Mutating a nanobody against a DUF1801 protein

The target is a DUF1801 domain-containing protein from a Chloroflexota bacterium, and the sequence here may be just one domain of it. The binding site spans strands, loops and short helices, and reaches the C-terminal helix. It mixes aromatic and aliphatic side chains with several positively charged ones.

Target sequence: MADFAAVHERLRAILVPYFGSLSVTKDGPNGVAVEYPGLEGKPWGFVAATRLGKSYVSYYLMSVYAMPDLLDSISPELRRRMQGKSCFNFTKVDESLMAELEALTAAGMARRDEMLALARAAEARRR

Starting nanobody (VHH): EVQLVESGGGVVQPGGSLRLSCVASRITIEDLVVAWYRQTPGNQRDWLATIFGDGFALYADSVKGRFTVSRDNAKNTVYLQMNSLRPEDTALYYCRDYLGKYWGQGTLVTVSS

Co-folded model of the target and the binder:
Amino acid sequence: MADFAAVHERLRAILVPYFGSLSVTKDGPNGVAVEYPGLEGKPWGFVAATRLGKSYVSYYLMSVYAMPDLLDSISPELRRRMQGKSCFNFTKVDESLMAELEALTAAGMARRDEMLALARAAEARRR
Amino acid sequence: EVQLVESGGGVVQPGGSLRLSCVASRITIEDLVVAWYRQTPGNQRDWLATIFGDGFALYADSVKGRFTVSRDNAKNTVYLQMNSLRPEDTALYYCRDYLGKYWGQGTLVTVSS
């Protein structure tokens, strides 16, 4: 039992500082999504999202998928919230984990040029 | 090494449906962000959809509402359900890890009357 709306709002707050520099392609009670400007709807334009789910509330951060070294410094507790390699799931607001997720998000955002270079290299192999 | 292998292609009439499979080996597919692409002769591969490990999916506008991506972790498989098929959907279809650099042979879908 959890207040998933409160969890979702807390996760959304992590992304709000970036709304001025990213395209906000979804912003509603069940999810937020941000993408690189000019790359909306492209496979490598996706940056981050939240999703209010049935069993948990999810936070998606593509930078940790593309640049997994970002995960080297996160706590075991935050690591245990991961499902796959790009998604963190929560059922309650834990402020120490939210602070870690904020710092992780900022670290990924600071490496935007590297993120885009990796995506462009993969895209070039499409021919 | 990690492999994703496509299957399920075939010949179908306009308005028909097909389900493609993308089976992973040597990796748990839940760990991947998997994308579907298609290619027609003389063109680059077009992105269609992406699915995350938990089942969250994104779609290109050109297929939204007609195509659905899903996953079955017990079978280590991602699916692409294609409905209301049109002749312009004729293509070679591929699944890939989002940032992966290798393409398989794909599975051919032909939509013709």

Residues are numbered sequentially along each chain, not by an antibody scheme. Every structure here, and every gain, loss or tie, is a computed estimate rather than a measurement. Each mutant is built on and compared with the working design, the best one so far.

1. F52W+Y98N+K101E ranks worse. In the nanobody's CDR3, Tyr98 hydrogen-bonds to the backbone of target Pro43 and lies against Pro43, Trp44, Met62 and Tyr65, whereas the small, polar Asn98 only grazes that area. Trp52 in CDR2 keeps target Phe46 and Tyr60 but loses Met62, while Glu101 moves against target Arg125. Lost hydrophobic contact is a plausible cause, though the three mutations cannot be separated.

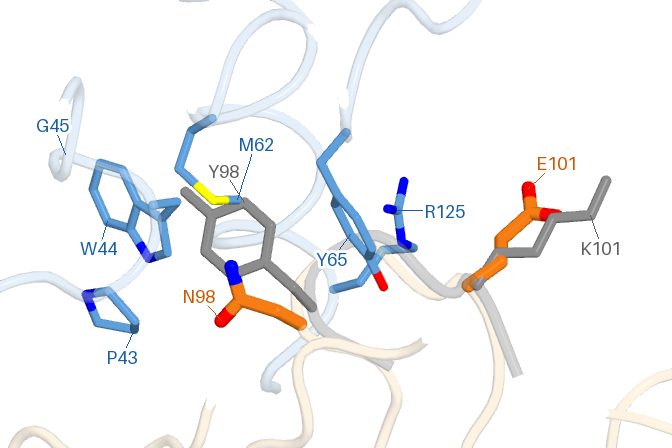
Y98N and K101E near target Pro43, Trp44, Met62, Tyr65 and Arg125, with old side chains gray, new ones orange and target residues blue. Dashes in these pictures mark polar contacts in a single prediction; the text goes by what most predictions agree on, which may be fewer bonds.

2. G53A+L99Q is far inferior by the score, and the model finds no reliable binding arrangement. Beforehand, Gly53 in CDR2 brushes target Gln83, and Leu99 in CDR3 rests on target Ala66. A methyl group may crowd the first site, or a polar amide may suit the second poorly.

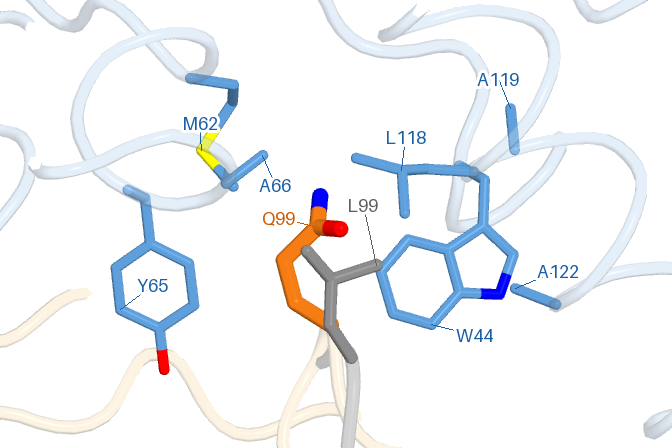
L99Q beside target Tyr65, Ala66, Leu118 and Ala119.

3. With E30H+D97F, predicted affinity decreases sharply. The mutations replace two acidic hydrogen-bonding residues: Glu30 in CDR1, paired with target Gln83, and Asp97 in CDR3, paired with target Tyr65. Phenylalanine cannot reproduce the latter side-chain chemistry, but the complex is too uncertain to show what the new residues do.

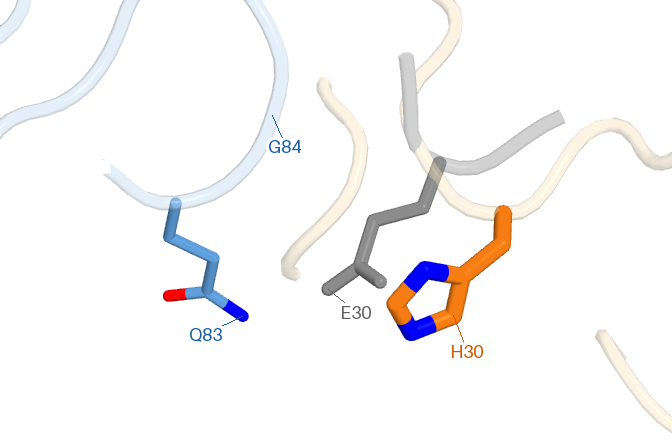
E30H next to target Gln83 and Gly84.

4. D31E+D54T+Y98D ranks far worse, again without a trustworthy pose. Asp31 in CDR1 had rested on target Lys85, and Asp54 in CDR2 had formed a salt bridge with target Arg51 and a hydrogen bond with Tyr60. Threonine cannot supply that charge, while Asp98 puts a charge where a ring met hydrophobic surface. Either could be costly.

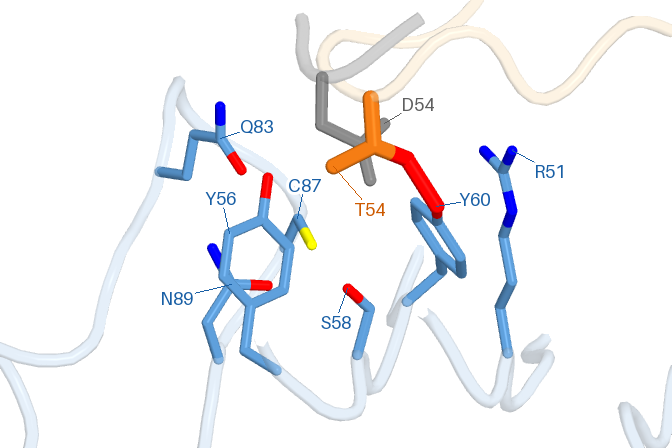
D54T among target Arg51, Ser58, Tyr60 and Gln83.

5. F52M+D97Y+Y98L also brings a large decrease in predicted affinity. It removes the nanobody's Phe52 ring from target Phe46, Tyr60 and Met62, its Asp97 carboxylate from target Tyr65, and its Tyr98 ring from around target Pro43. No dependable complex emerges, so the loss cannot be assigned to one mutation.

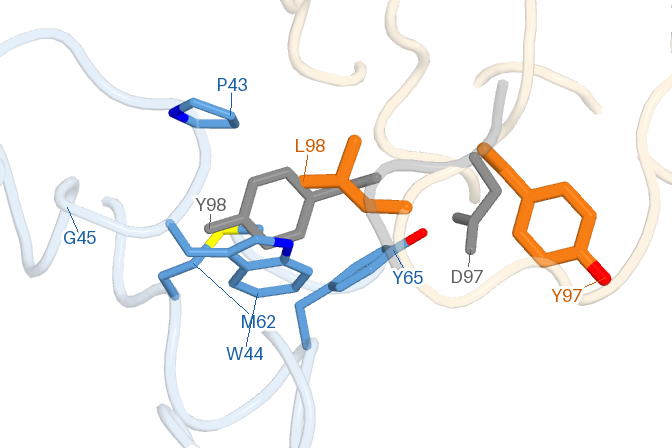
Y98L and D97Y near target Pro43, Trp44, Met62 and Tyr65.

6. F56W is superior by the score. Phe56 in CDR2 lies on target Arg51 and Tyr60, and tryptophan keeps both while extending to Phe46 and Ala49. The nanobody's Leu58 loses its own contact with Phe46, but the broader ring seems to cover this surface better. Trp56 joins the working design.

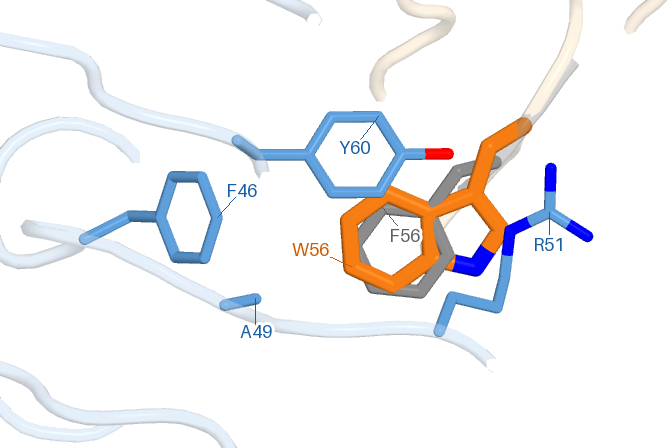
F56W against target Phe46, Ala49, Arg51 and Tyr60.

7. W56F+K101R leaves predicted affinity about unchanged. Phe56 gives up target Ala49 but retains Phe46, Arg51 and Tyr60. In CDR3, Lys101 had contacted target Arg125, whereas Arg101 hydrogen-bonds to target Tyr65, and framework contacts shift along the target's C-terminal end. These changes may offset the smaller ring. The working design keeps Trp56 and Lys101.

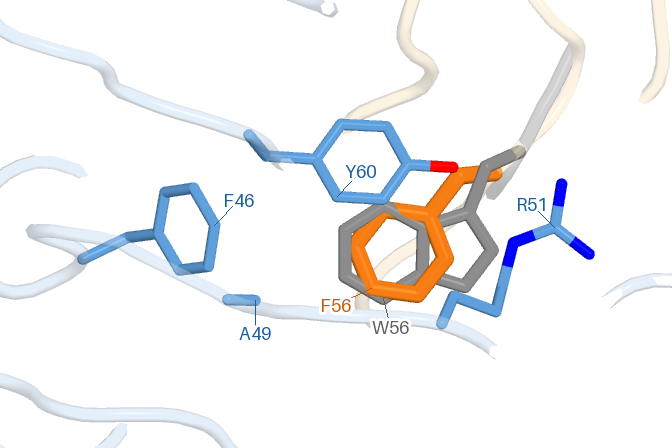
W56F beside target Phe46, Ala49, Arg51 and Tyr60.

8. Predicted affinity increases with R96E+L99F. In CDR3, Arg96 sat close to the similarly charged target Arg125, while Glu96 forms a salt bridge with target Arg126. Phe99 keeps leucine's contacts with target Tyr65 and Ala66, reaches Leu118 and Ala119, and hydrogen-bonds through its backbone to Arg125. Charge pairing and fuller hydrophobic coverage could each help, and both mutations are carried forward.

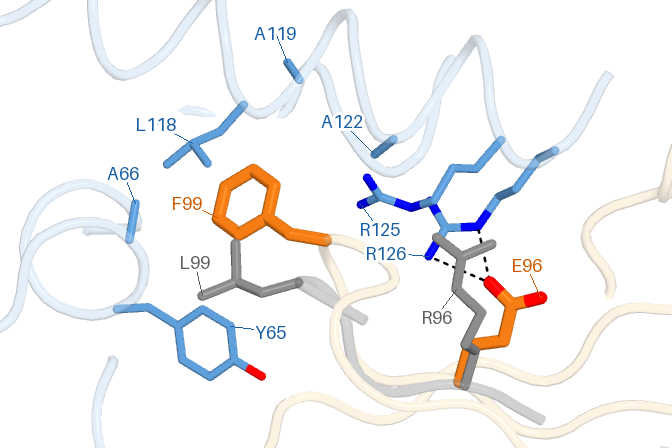
L99F and R96E near target Tyr65, Ala66, Leu118, Ala119, Arg125 and Arg126.

9. T50Y+G53Y+F99L ranks far worse. The CDR2 tyrosines do add contacts: Tyr50 hydrogen-bonds to the backbone of target Trp44, where threonine had no stable partner, and Tyr53 lies on target Gln83, Gly84 and Cys87 and bonds to Asn89. But Leu99 no longer reaches target Leu118 or Ala119, and the nanobody's Glu30, Tyr37 and Arg45 lose interactions. The added bulk may disturb the fit elsewhere.

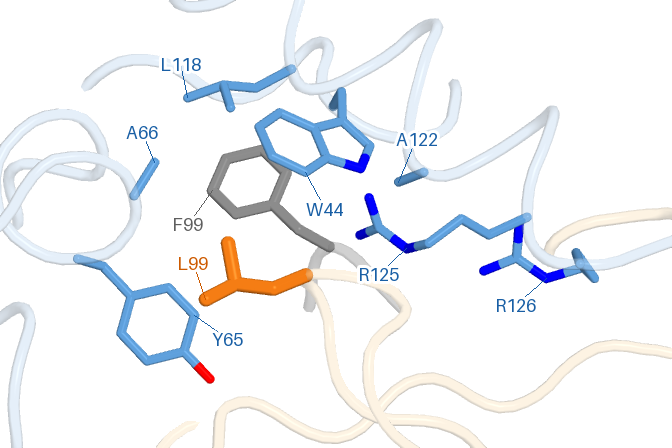
F99L beside target Trp44, Tyr65, Ala66 and Leu118.

10. D54E+F99Y+G100F is inferior by the score. Glu54 preserves the salt bridge to target Arg51, trading a hydrogen bond with target Ser58 for one with target Tyr56. Tyr99 loses target Leu118, and Phe100 in CDR3 settles against target Ala122 and Arg126. Both positions lose their backbone hydrogen bonds to target Arg125, suggesting that the loop sits less favorably.

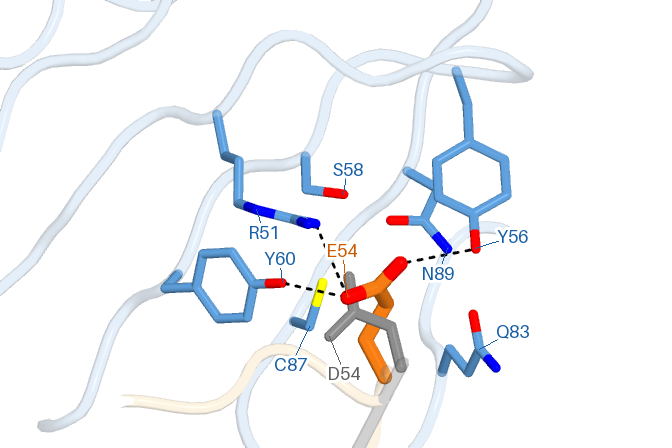
D54E among target Arg51, Tyr56, Ser58 and Tyr60.

11. With L32M+G53D, predicted affinity decreases. Met32 in CDR1 hardly reaches target Tyr65, just like the leucine before it. Asp53 makes new hydrogen bonds to target Lys85 and Ser86, but the nanobody loses those from Glu30 to target Gln83 and from its Arg45 and Asp97 backbones to target Arg126. A side chain at 53 may again gain local contacts at the expense of others.

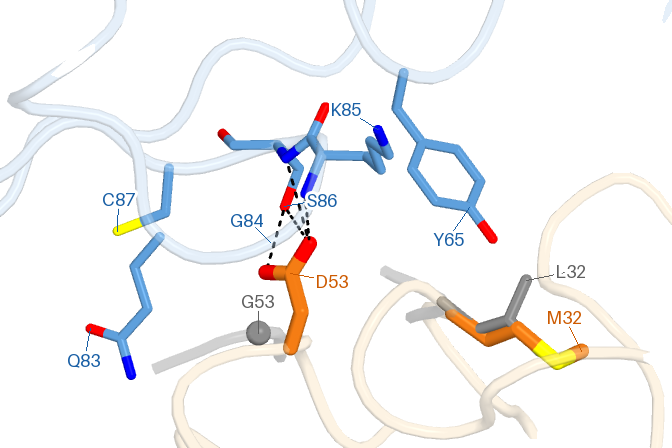
G53D and L32M near target Tyr65, Gly84, Lys85 and Ser86.

12. V33I ranks about the same. This CDR1 position keeps its backbone hydrogen bond and packing with target Tyr65, and the extra carbon reaches target Met62. Either branched hydrophobic residue appears to fit, and Val33 stays.

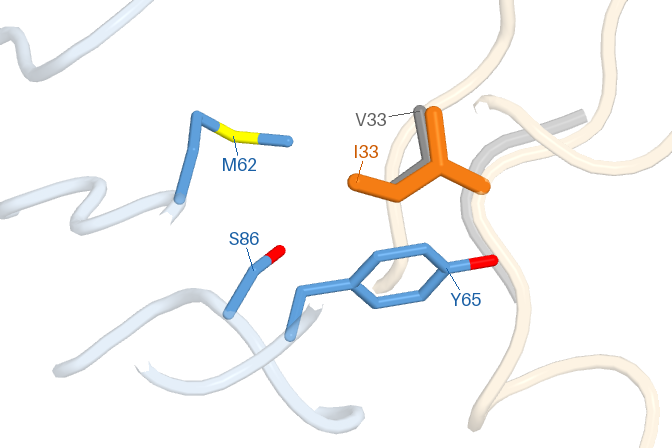
V33I next to target Met62 and Tyr65.

13. T28A+E96R+Y98L ranks better. Position 28 in CDR1 has no lasting target contact before or after. Arg96 gives up the salt bridge with target Arg126, and Leu98 keeps target Pro43 and Trp44 but loses Met62, Tyr65 and tyrosine's hydrogen bonds. Framework Gln44 and Arg45 gain bonds to target Arg126 as Tyr37 and Asp97 lose theirs. These contacts do not readily explain the gain, but evidently neither Glu96 nor Tyr98 is essential. All three mutations enter the working design.

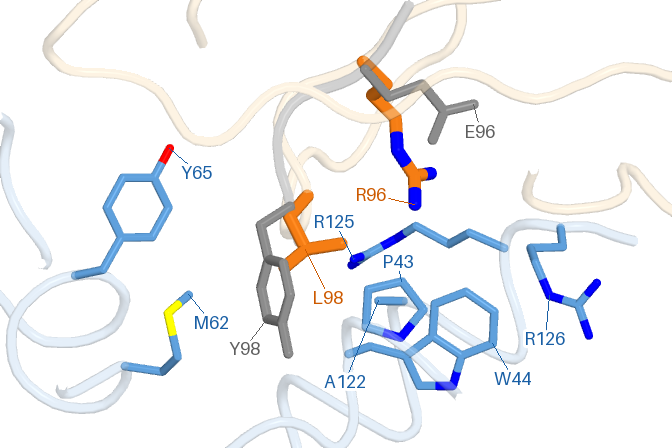
Y98L and E96R near target Pro43, Trp44, Arg125 and Arg126.

14. Predicted affinity decreases steeply with D31E+F99N. Glu31 rests on target Lys85 much as aspartate did. The clearer change is at 99, where phenylalanine spanned target Trp44, Tyr65, Ala66 and Leu118, and asparagine retains only Tyr65, adding a hydrogen bond to its backbone. That bond is probably poor compensation for uncovering a hydrophobic patch, although Glu31 may contribute to the loss.

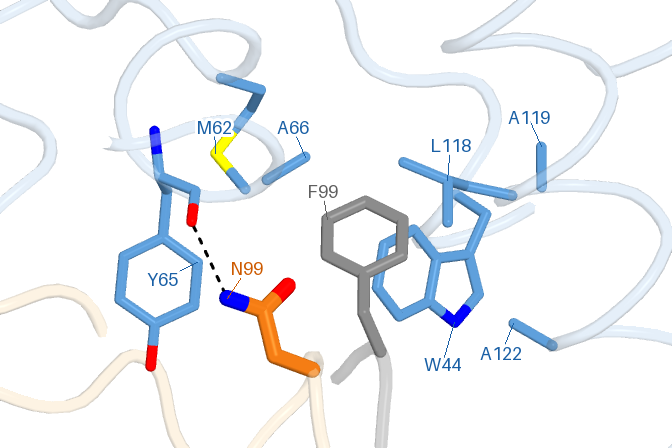
F99N among target Trp44, Tyr65, Ala66 and Leu118.

15. D54V is far inferior by the score. Valine still touches target Tyr60, Gln83 and Cys87, but cannot make the salt bridge to Arg51 or the hydrogen bond to Tyr60. A new salt bridge between framework Asp46 and target Arg126 does not rescue it. As a single mutation, this is strong evidence that the carboxylate at 54 matters in the model.

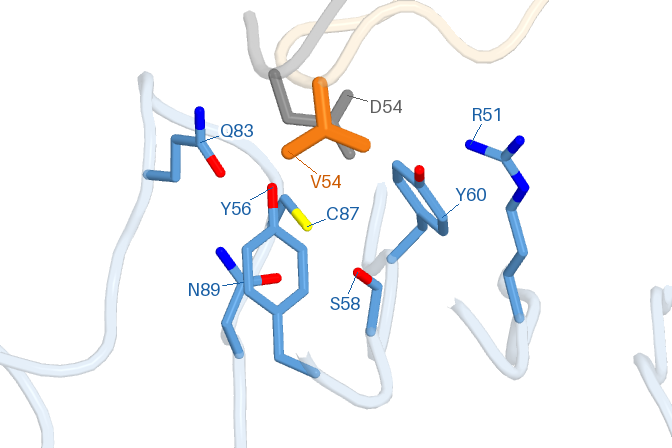
D54V beside target Arg51, Tyr60, Gln83 and Cys87.

16. F52Y is essentially neutral by the score. Tyr52 holds on to target Phe46 and Met62, loses Tyr60, and finds no hydrogen-bond partner on the target. The hydroxyl seems tolerated without being useful, so Phe52 remains.

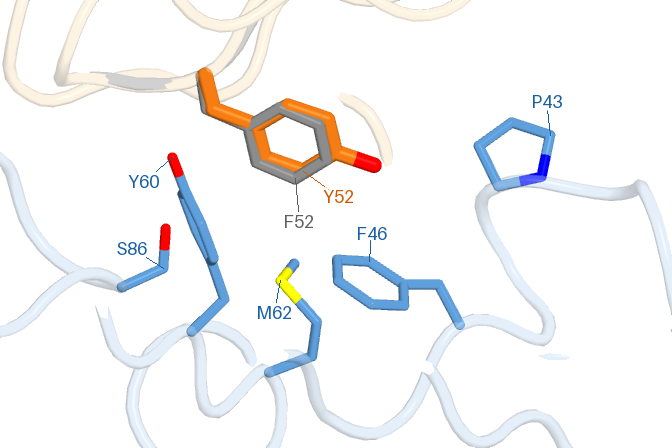
F52Y near target Phe46, Tyr60 and Met62.

17. L32I+W56Y ranks worse. Ile32 remains at the fringe of target Tyr65, and Tyr56 touches the same target residues that tryptophan does here: Phe46, Arg51 and Tyr60. The nanobody's Arg96 comes close to the positive target Arg125, although the CDR3 backbone gains hydrogen bonds there. The contacts offer no clear explanation.

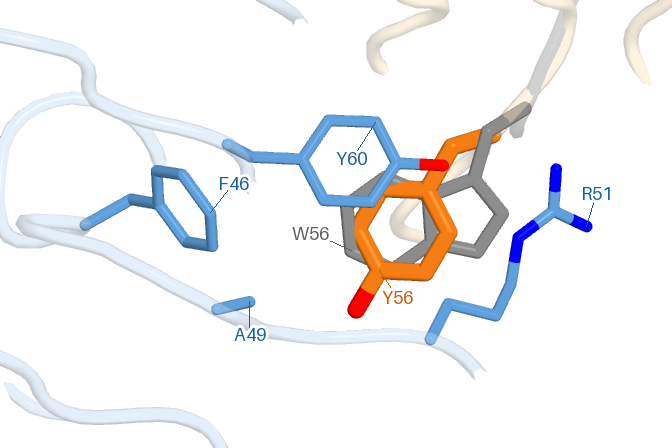
W56Y against target Phe46, Arg51 and Tyr60.

18. With D31R+L98V, predicted affinity decreases. Arg31 puts a positive charge beside target Lys85, where aspartate offered a negative one. Val98 still meets target Pro43 and Trp44, but the nanobody's Tyr37, Trp47 and Phe52 lose contacts while others form. Repulsion is a plausible cause, and the shorter side chain at 98 may add to it.

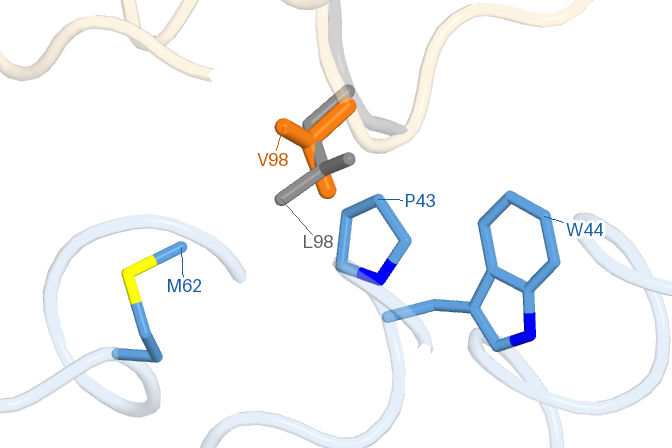
L98V next to target Pro43, Trp44 and Met62.

The best design overall is mutant 13, which carries T28A+F56W+Y98L+L99F relative to the start, with position 96 back at arginine. It ranks far better than the starting nanobody, and its interface is predicted with confidence.

Final sequence: EVQLVESGGGVVQPGGSLRLSCVASRIAIEDLVVAWYRQTPGNQRDWLATIFGDGWALYADSVKGRFTVSRDNAKNTVYLQMNSLRPEDTALYYCRDLFGKYWGQGTLVTVSS

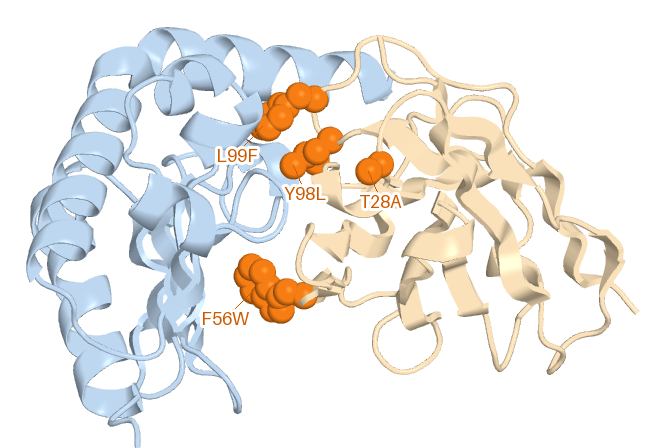
The whole final complex, with the target pale blue, the nanobody pale orange and side chains that differ from the start as orange spheres.

So what does this target want? The predictions most clearly favor an acid at nanobody position 54, where aspartate pairs with target Arg51 and Tyr60. Around it they favor aromatic rings on the surface containing target Phe46: phenylalanine or tyrosine at 52, and tryptophan at 56, though phenylalanine there ties when accompanied by Arg101.

In CDR3, they favor hydrophobic side chains, with phenylalanine at 99 reaching from target Tyr65 and Ala66 to Leu118, and leucine or tyrosine at 98 against target Pro43 and Trp44. Asp97 and the backbone of a branched hydrophobic residue at 33 hydrogen-bond to target Tyr65. Framework Tyr37, Gln44, Arg45, Trp47 and Trp103 complete the modelled interface, mostly around target Arg125 and Arg126, though they go unmutated. Position 96 shows no settled charge preference.

The predictions argue most firmly against losing the charge at 54. They also disfavor small polar residues at 98 or 99, rings at 97, a side chain in place of Gly53, and a positive charge at 31 facing target Lys85. Those warnings are less certain, because each comes from mutants carrying several changes at once.